# Substitutions in a minibinder against a Nocardia DUF3558 protein

The target was the DUF3558 domain-containing protein from Nocardia asteroides.

Target sequence: MRAWRAAVLAVTMVGVAGGCSDPEPVQTAPTSSGTTVATTSADPSAGLWDPCTLPDSAISAAGLNTSTKEKDVAGVAFEGWKVCGWQDSGKTYTLTAASTTHTLADARARTDYTSFAETTLGTHRALVSRPIGASHDLACYFSIEVGTGLVEFDVQNRASVKTAGDPCAEVQRLSEAFEPYLPSK

Starting binder: MISLEKIKEALKRILKRAAKKKGKEAVIKYEKAFEEFIDEYNIKSNPYEVVENLLELKRRILQ

Computed backbone of the complex, before any changes:
Amino acid sequence: MRAWRAAVLAVTMVGVAGGCSDPEPVQTAPTSSGTTVATTSADPSAGLWDPCTLPDSAISAAGLNTSTKEKDVAGVAFEGWKVCGWQDSGKTYTLTAASTTHTLADARARTDYTSFAETTLGTHRALVSRPIGASHDLACYFSIEVGTGLVEFDVQNRASVKTAGDPCAEVQRLSEAFEPYLPSK
Amino acid sequence: MISLEKIKEALKRILKRAAKKKGKEAVIKYEKAFEEFIDEYNIKSNPYEVVENLLELKRRILQ
């Protein structure tokens, strides 16, 4: 197990009682319009599909809360990545959707993941995996090969919700729902 | 390569949100996890892992 996972787990197990169910940590992804562009040389991310372009109607139909949409990693953009996240309407899990220039080989090489299963989504080669963490039911990752690298859909259950469903079943359902919007292979 | 400065900026924003949402003691609680995260990145330098792990860390702290 990664050391930072253990440190977070120990804190989470202690602090549950005071948990606010006010999940609007989504400080509005306010001005998603181009605020952070052009600070460095040409960005290899420019050709990546932006998962934040998934239509609100598709997001809502999939059971996700459109008002929880968040761009990038706490608003920080990383070269070679475009990221978007939502919480489900029931407040039991988070979906993270990401485009990356990395490959299926990179995903297969993760030594801190397990339960690898080769599969497909439509015509795309794909890989399912889970983290080796404190709880094996915590998350499931669906990595989908596209022409620019990968599109990944990651479902992570809230640690405090013991009755959350199988994250692999959920991520597969969501990946199937969003497949029509993916870039070509 | 992923910039260490961007990793630290993302972690700082995550910590600030955790402090706002869960109180200032959340800062103390999560500082060890952040130190371990940065130490692992400095040792392994795996660009694919680091962004995925940042997203996982964010979800664990803020979810």
């Amino acid at each position: 197990m990664r050391a930072w996972r253990a440190a977070v787990l120990a804190v989470t197990m202690v602090g549950v009682a005071g948990g606010c169910s006010d999940p609007e940590p989504v400080q509005t992804a306010p001005t998603s319009s181009g605020t952070t562009v052009a600070t460095t040389s040409a960005d290899p991310s420019a050709g990546l599909w932006d998962p934040c372009t998934l239509p609100d109607s598709a997001i809502s139909a999939a059971g996700l809360n459109t008002s929880t949409k968040e761009k990038d990693v706490a608003g920080v953009a990383f070269e070679g990545w475009k990221v978007c996240g939502w919480q489900d309407s029931g407040k039991t899990y988070t979906l993270t959707a990401a485009s990356t220039t990395h490959t299926l080989a990179d995903a297969r090489a993760r030594t801190d993941y397990t339960s690898f299963a080769e599969t497909t989504l439509g015509t795309h080669r794909a890989l399912v995996s889970r983290p080796i963490g404190a709880s094996h039911d915590l998350a499931c990752y669906f990595s989908i090969e596209v022409g620019t690298g990968l599109v990944e859909f990651d479902v992570q259950n809230r640690a405090s919700v013991k009755t959350a469903g199988d994250p692999c079943a959920e991520v597969q359902r969501l990946s199937e729902a969003f497949e029509p919007y993916l870039p070509s292979k | 390569m992923i910039s260490l400065e961007k990793i630290k900026e993302a972690l700082k924003r995550i910590l600030k949100r955790a402090a706002k949402k869960k109180g200032k003691e959340a800062v103390i609680k999560y500082e060890k996890a952040f130190e371990e995260f940065i130490d692992e990145y400095n040792i392994k330098s795996n660009p694919y892992e680091v962004v995925e792990n940042l997203l996982e860390l964010k979800r664990r702290i803020l979810q």

All structures and effects described here were computed rather than measured, and real binding may differ.

## K to W at position 6, K to E at position 21

Binder K6 lay against target V76 and F78 and hydrogen-bonded to the A77 backbone, while binder K21 had no steady partner. With both substitutions introduced, predicted affinity fell sharply, and the starting binder remained the working design. W6 reached target V73, F78, W81 and V83 in a different pose, and E21 stayed free. The bulky ring may not have suited the original arrangement.

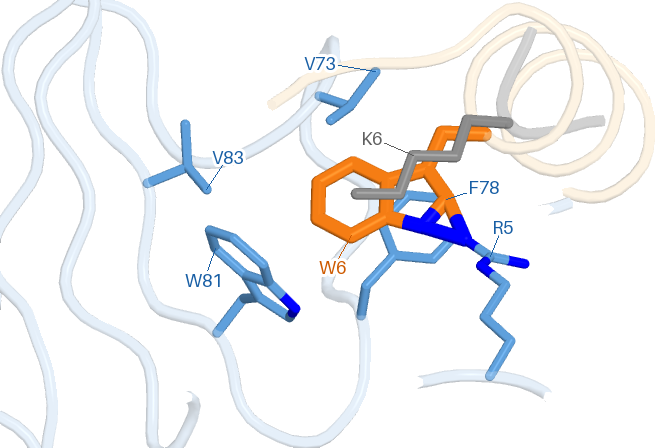
K to W at position 6 near target V73, F78 and W81, with the old binder laid onto the new pose, the old side chain gray, the new one orange and target residues blue. Dashes in these pictures mark polar contacts in a single prediction; the text follows the consensus of the predictions, so the two can differ.

## R to T at position 17, L to V at position 55

Binder R17 formed a salt bridge with target E70, and L55 rested on target V73, V83 and T96. The mutant was expected to bind about as avidly as the working design and was not kept. T17 lost the bridge and V55 lost V83, suggesting that both contacts were dispensable or offset by new ones elsewhere.

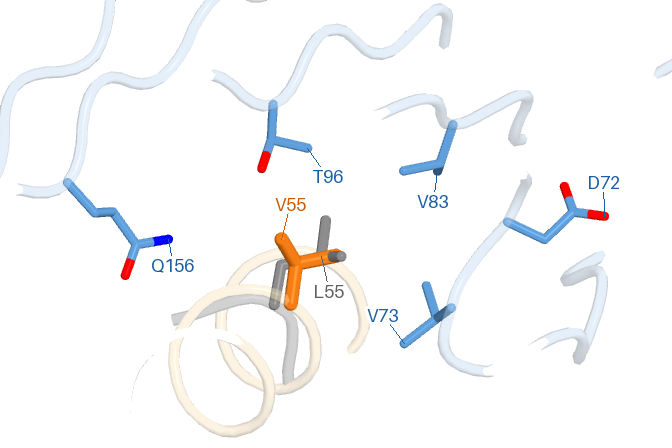
L to V at position 55, with target V73, V83 and T96.

## A to F at position 10, F to M at position 37

Binder A10 sat against target V76 and F78, and F37 against target W4. Given these substitutions, the model expected diminished binding, and the candidate was dropped. M37 retained W4, but F10 met target V73 and A74 in a shifted pose. The space beside this target loop may have been too small for a ring.

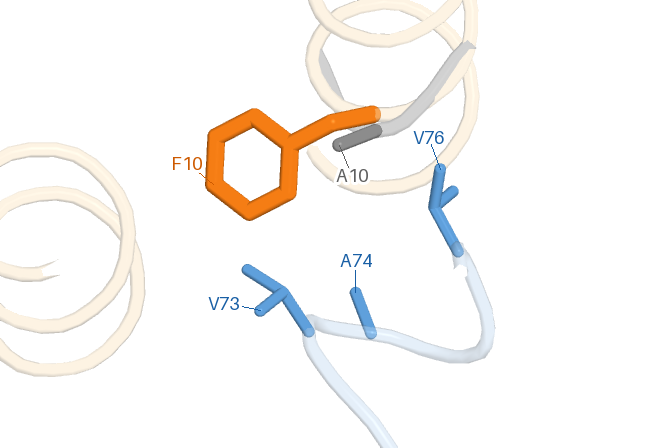
A to F at position 10, with target V73, A74 and V76 and the old binder laid onto the new pose.

## E to Q at position 52, K to L at position 58

Binder E52 touched target W81 near the acidic E152 and D154, while K58 paired with target E70. Relative to the working design, predicted binding deteriorated greatly, and the pair was discarded. The model could not place this candidate with confidence. Since glutamine should have eased charge repulsion, losing the K58 salt bridge was the likelier, though unproven, cause.

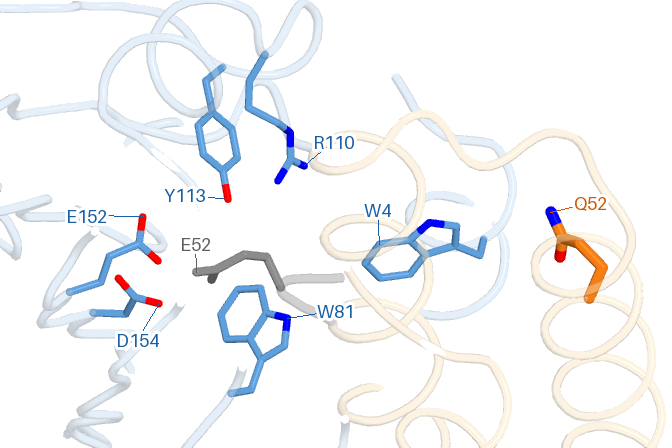
E to Q at position 52, laid onto the earlier pose, with target W81, E152 and D154.

## R to K at position 13, V to L at position 51

Binder R13 touched target A74 and V76 and hydrogen-bonded to the backbone of A74 and G75. Binder V51 contacted target F78 and W81. With both replacements in place, the modelled binder underperformed the working design and was set aside. L51 added target V73, but K13 kept only V76. Lysine probably could not reproduce the backbone bonds of arginine's broad guanidinium group.

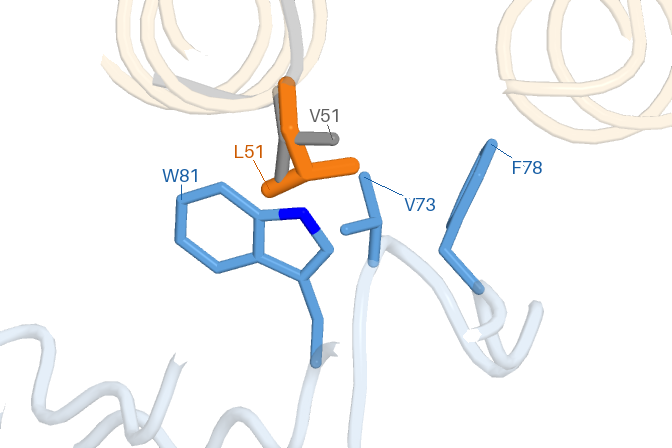
V to L at position 51, with target V73, F78 and W81.

## E to L at position 56, R to G at position 59

Binder E56 lay on target W4 and paired with R5, while binder R59 hydrogen-bonded to target T96 and Q156. With these substitutions, predicted affinity held roughly steady, and the working design stood. L56 met target L9, and G59 only grazed Q156. New packing by binder Y30 and A33 may have compensated for the lost polar contacts.

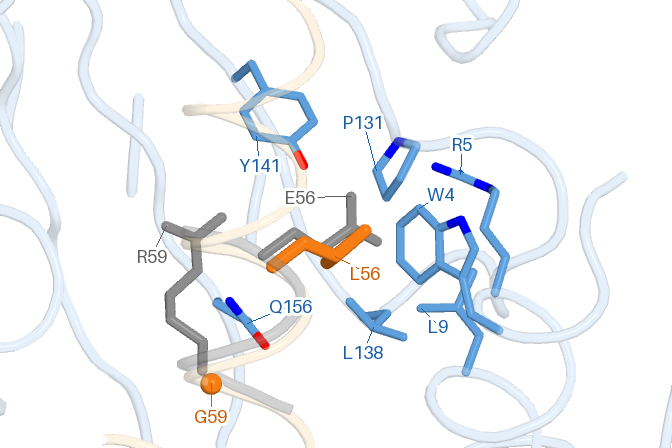
E to L at position 56 and R to G at position 59, with target W4, R5, L9 and Q156.

## K to Y at position 6, N to M at position 53

Binder K6 engaged target V76, A77 and F78, and N53 touched target W4 and hydrogen-bonded to R110. The mutant was predicted to bind far less avidly than the working design and was rejected. Y6 kept only F78, and M53 only W4. Each had lost a hydrogen bond, so either could have contributed.

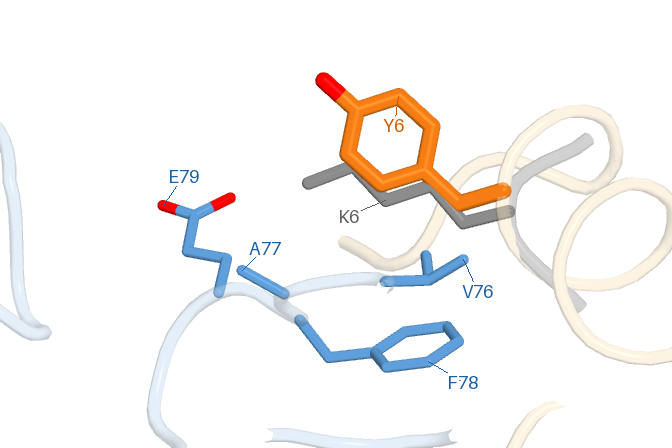
K to Y at position 6, with target V76, A77 and F78.

## K to Y at position 6, Y to T at position 48

The same replacement of binder K6 was paired with one of Y48, whose ring contacted target W81, H102, D106, A107 and R110. The model expected greatly diminished binding, and the working design stayed. No reliable pose emerged. Threonine was probably too short to fill the tyrosine's site, although every candidate with a ring at position 6 had fared very poorly.

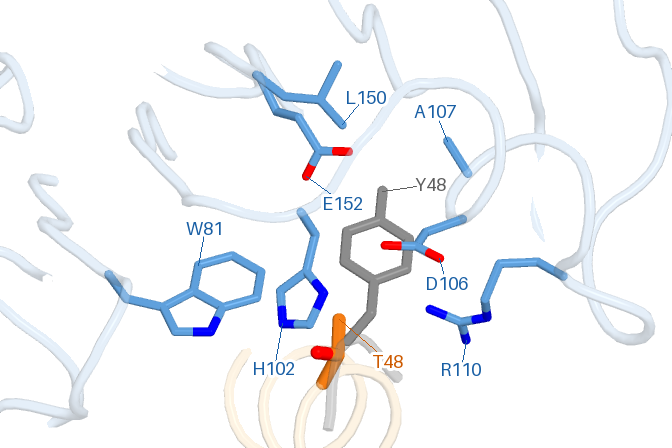
Y to T at position 48, laid onto the earlier pose, with target W81, H102 and R110.

## E to K at position 52, Q to N at position 63

Binder E52 lay on target W81, facing the like charges of E152 and D154. Binder Q63 hydrogen-bonded to target T94, Q156 and N157 and touched R158. Predicted binding improved, and this candidate became the working design. K52 retained W81 and formed salt bridges with both acids, whereas N63 kept only R158. Turning repulsion into attraction was the likely benefit, although neither substitution was tested alone.

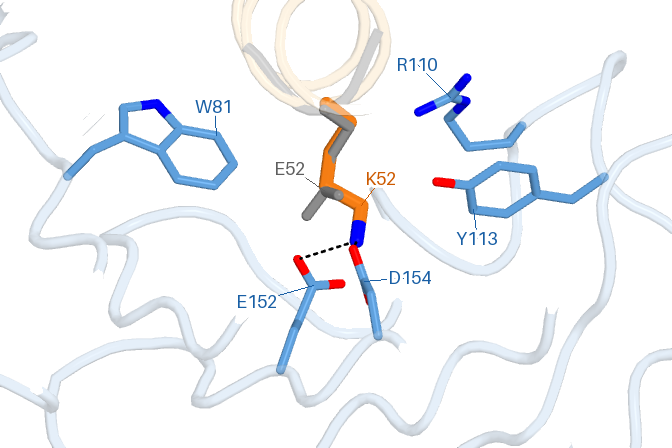
E to K at position 52, with target W81, E152 and D154.

## P to S at position 47, N to I at position 53

Binder P47 brushed target W81 and H102, and N53 contacted target W4 and R110. With both changes in place, the modelled binder roughly matched the working design and was not adopted. In a shifted pose, S47 hydrogen-bonded to W81 and H102, while I53 kept W4 but lost the R110 bond. Gains and losses may have cancelled.

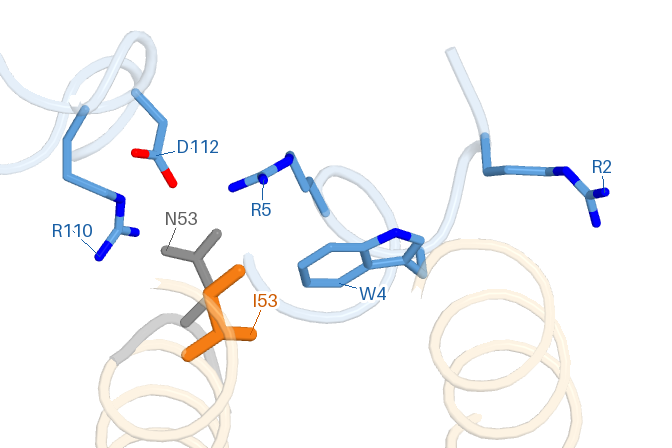
N to I at position 53, with target W4 and R110.

## L to I at position 54, E to D at position 56

Binder L54 rested on target V73 and F78, and E56 engaged target W4 and R5. With these substitutions, predicted affinity fell, and neither was kept. I54 preserved both contacts, while the shorter D56 exchanged its partners for a hydrogen bond to target Y141. Because leucine at 56 had also lost W4 and R5 without evident cost, that loss alone did not explain the result.

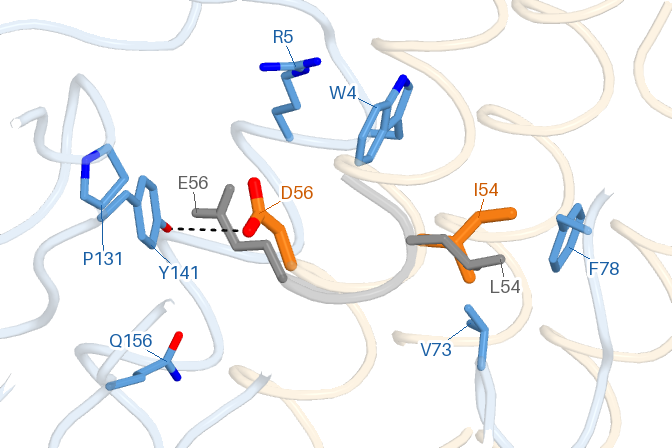
E to D at position 56 and L to I at position 54, with target W4, R5, V73, F78 and Y141.

## K to M at position 29, L to I at position 55

Binder K29 lightly touched the target around V11, and L55 sat on target V73, V83 and T96. The mutant was expected to bind much less avidly than the working design and was discarded. The pose shifted, leaving M29 without a steady partner and I55 just grazing V73. Looser packing may have mattered, but which substitution caused it was unclear.

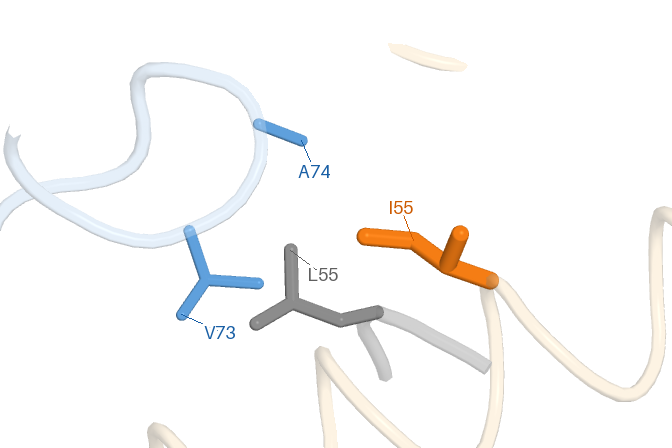
L to I at position 55, with target V73 and A74 and the old binder laid onto the new pose.

## E to R at position 49, L to F at position 55

Binder E49 paired with target R2 and touched R110 near D112, while L55 occupied the target patch around V83. The model expected severely diminished binding, so the candidate was dropped. R49 paired with D112 but faced the like charge of R110, and F55 kept the leucine's partners. The pose shifted and binder E36 and F37 left target W4, perhaps through repulsion or added bulk.

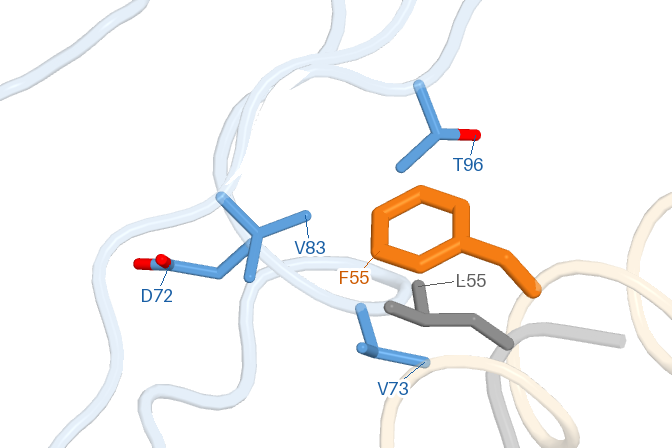
L to F at position 55, with target V73, V83 and T96.

## E to A at position 40, Y to E at position 48

Binder E40 paired with target R2 and hydrogen-bonded to W4. Binder Y48 filled its broad site, now also hydrogen-bonding to target E152. Predicted binding deteriorated, and the working design stood. In a shifted pose, A40 had no steady contact and E48 kept only target H102. Glutamate probably made a poor replacement for a ring beside the target's acidic D106 and E152.

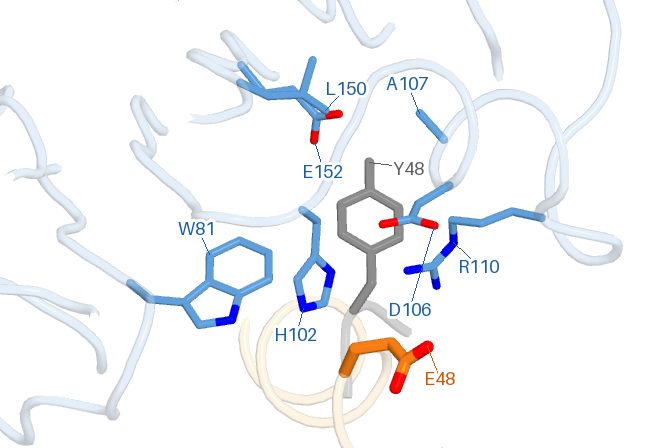
Y to E at position 48, with target H102, D106 and E152.

## I to V at position 2, V to P at position 51

Binder I2 touched target F78, and V51 touched both F78 and W81. With both substitutions in place, the modelled binder fell far short of the working design and was rejected. The new residues kept those partners, but the pose shifted and contacts with target R2, A3 and W4 were lost. Proline, which lacks a backbone amide hydrogen, may have distorted the binder's third helix.

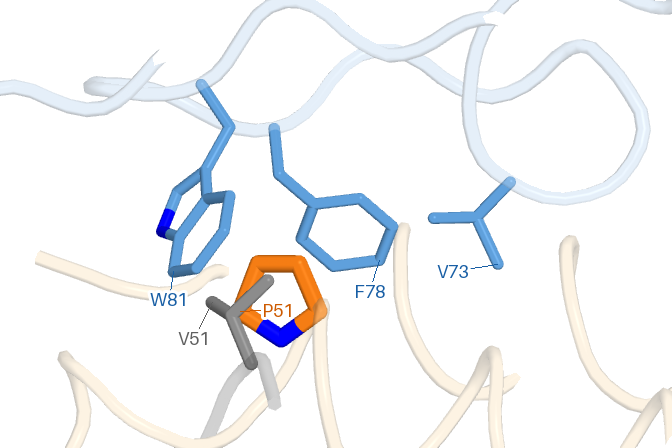
V to P at position 51, with target F78 and W81.

## Y to L at position 30, F to A at position 37

Binder Y30 skimmed target V11, and F37 lay against target W4. With these changes, predicted affinity fell, and neither was carried forward. L30 met target A10 and V11, while A37 touched A3 instead of W4. Removing the ring may have let the second helix slip, as the pose shifted and binder E36 also lost W4.

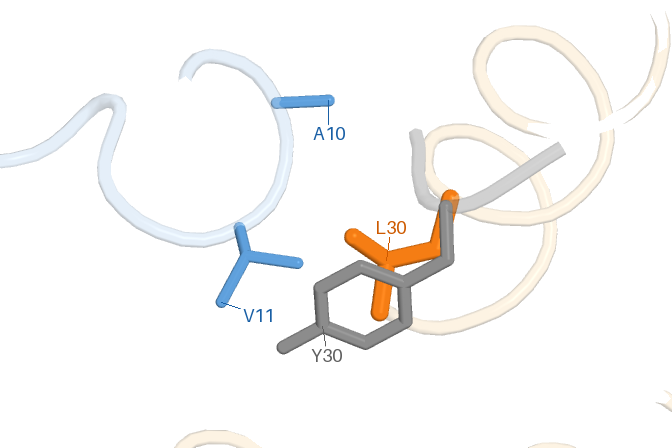
Y to L at position 30, with target A10 and V11.

## L to I at position 55, R to F at position 60

Binder L55 contacted target V73, V83 and T96, while R60 touched target V8 and the like-charged R5. The mutant was expected to bind about as well as the working design and was not kept. F60 spread across target W4, R5, V8, L9, L138 and Q156. I55 retained the leucine's partners this time, so isoleucine could apparently fit, although F60 may have masked a cost.

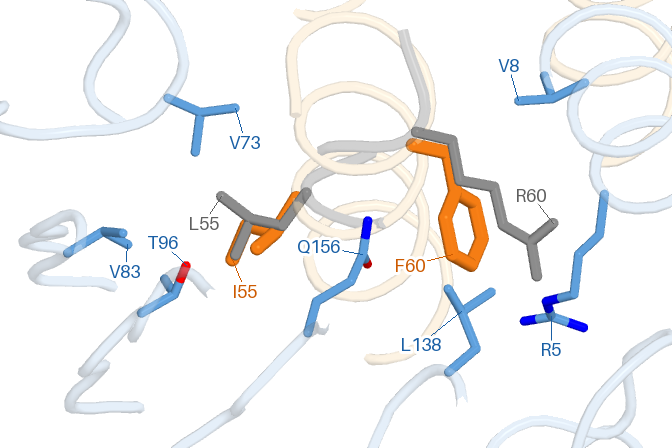
R to F at position 60 and L to I at position 55, with target R5, V8, V73, V83 and L138.

## I to V at position 2, E to W at position 40

Binder I2 touched target F78, and E40 made polar contacts with target R2 and W4. The model expected improved binding, and this candidate became the working design. V2 kept F78, while W40 lay against both R2 and W4. A broad indole suits arginine and aromatic neighbors, so W40 probably outweighed the lost polar bonds, although its effect was not isolated.

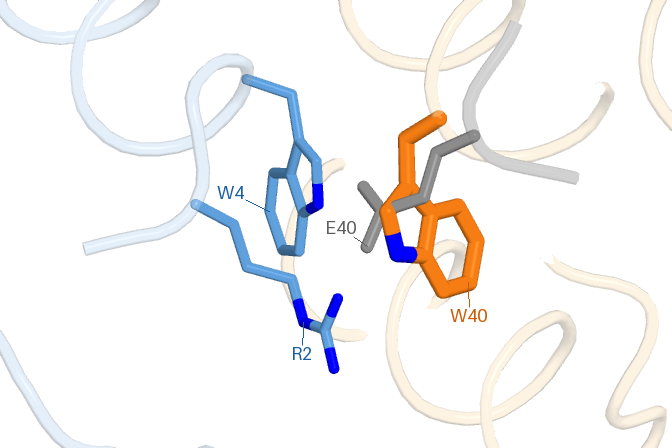
E to W at position 40, with target R2 and W4.

## The final design and the target's preferences

The best design carried V2, W40, K52 and N63. It had a confidently modelled interface and was predicted to bind far better than the starting binder.

Final sequence: MVSLEKIKEALKRILKRAAKKKGKEAVIKYEKAFEEFIDWYNIKSNPYEVVKNLLELKRRILN

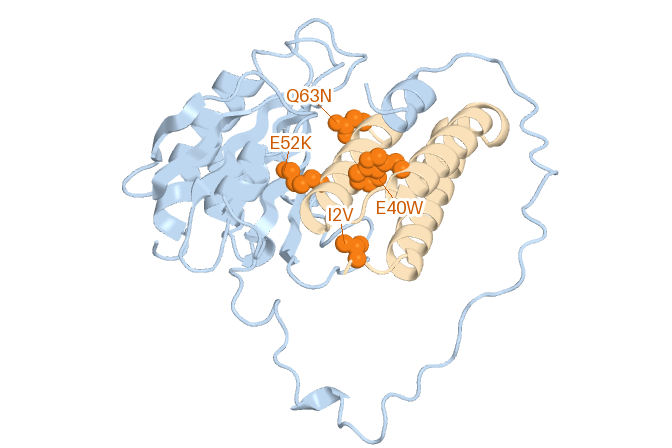
The final complex, with the target pale blue, the binder pale orange and side chains that differ from the start as orange spheres.

Because substitutions came in pairs, preferences at single positions remained inferences. The predictions favored lysine at binder position 52, facing target E152 and D154, and tyrosine at 48, between target W81, H102 and R110. They also favored rings at 37 and 40 against target W4, and aliphatic residues at 51, 54 and 55 over the surface formed by target V73, F78, W81 and V83.

Along the target loop from A74 to F78, the preferred binder residues were K6 and R13, which bonded to its backbone, and the small A10. Keeping binder E49 near target R2 and K58 near target E70 also appeared prudent. The predictions argued against rings at binder positions 6 and 10, proline at 51, small or acidic residues at 48, and arginine at 49 combined with phenylalanine at 55.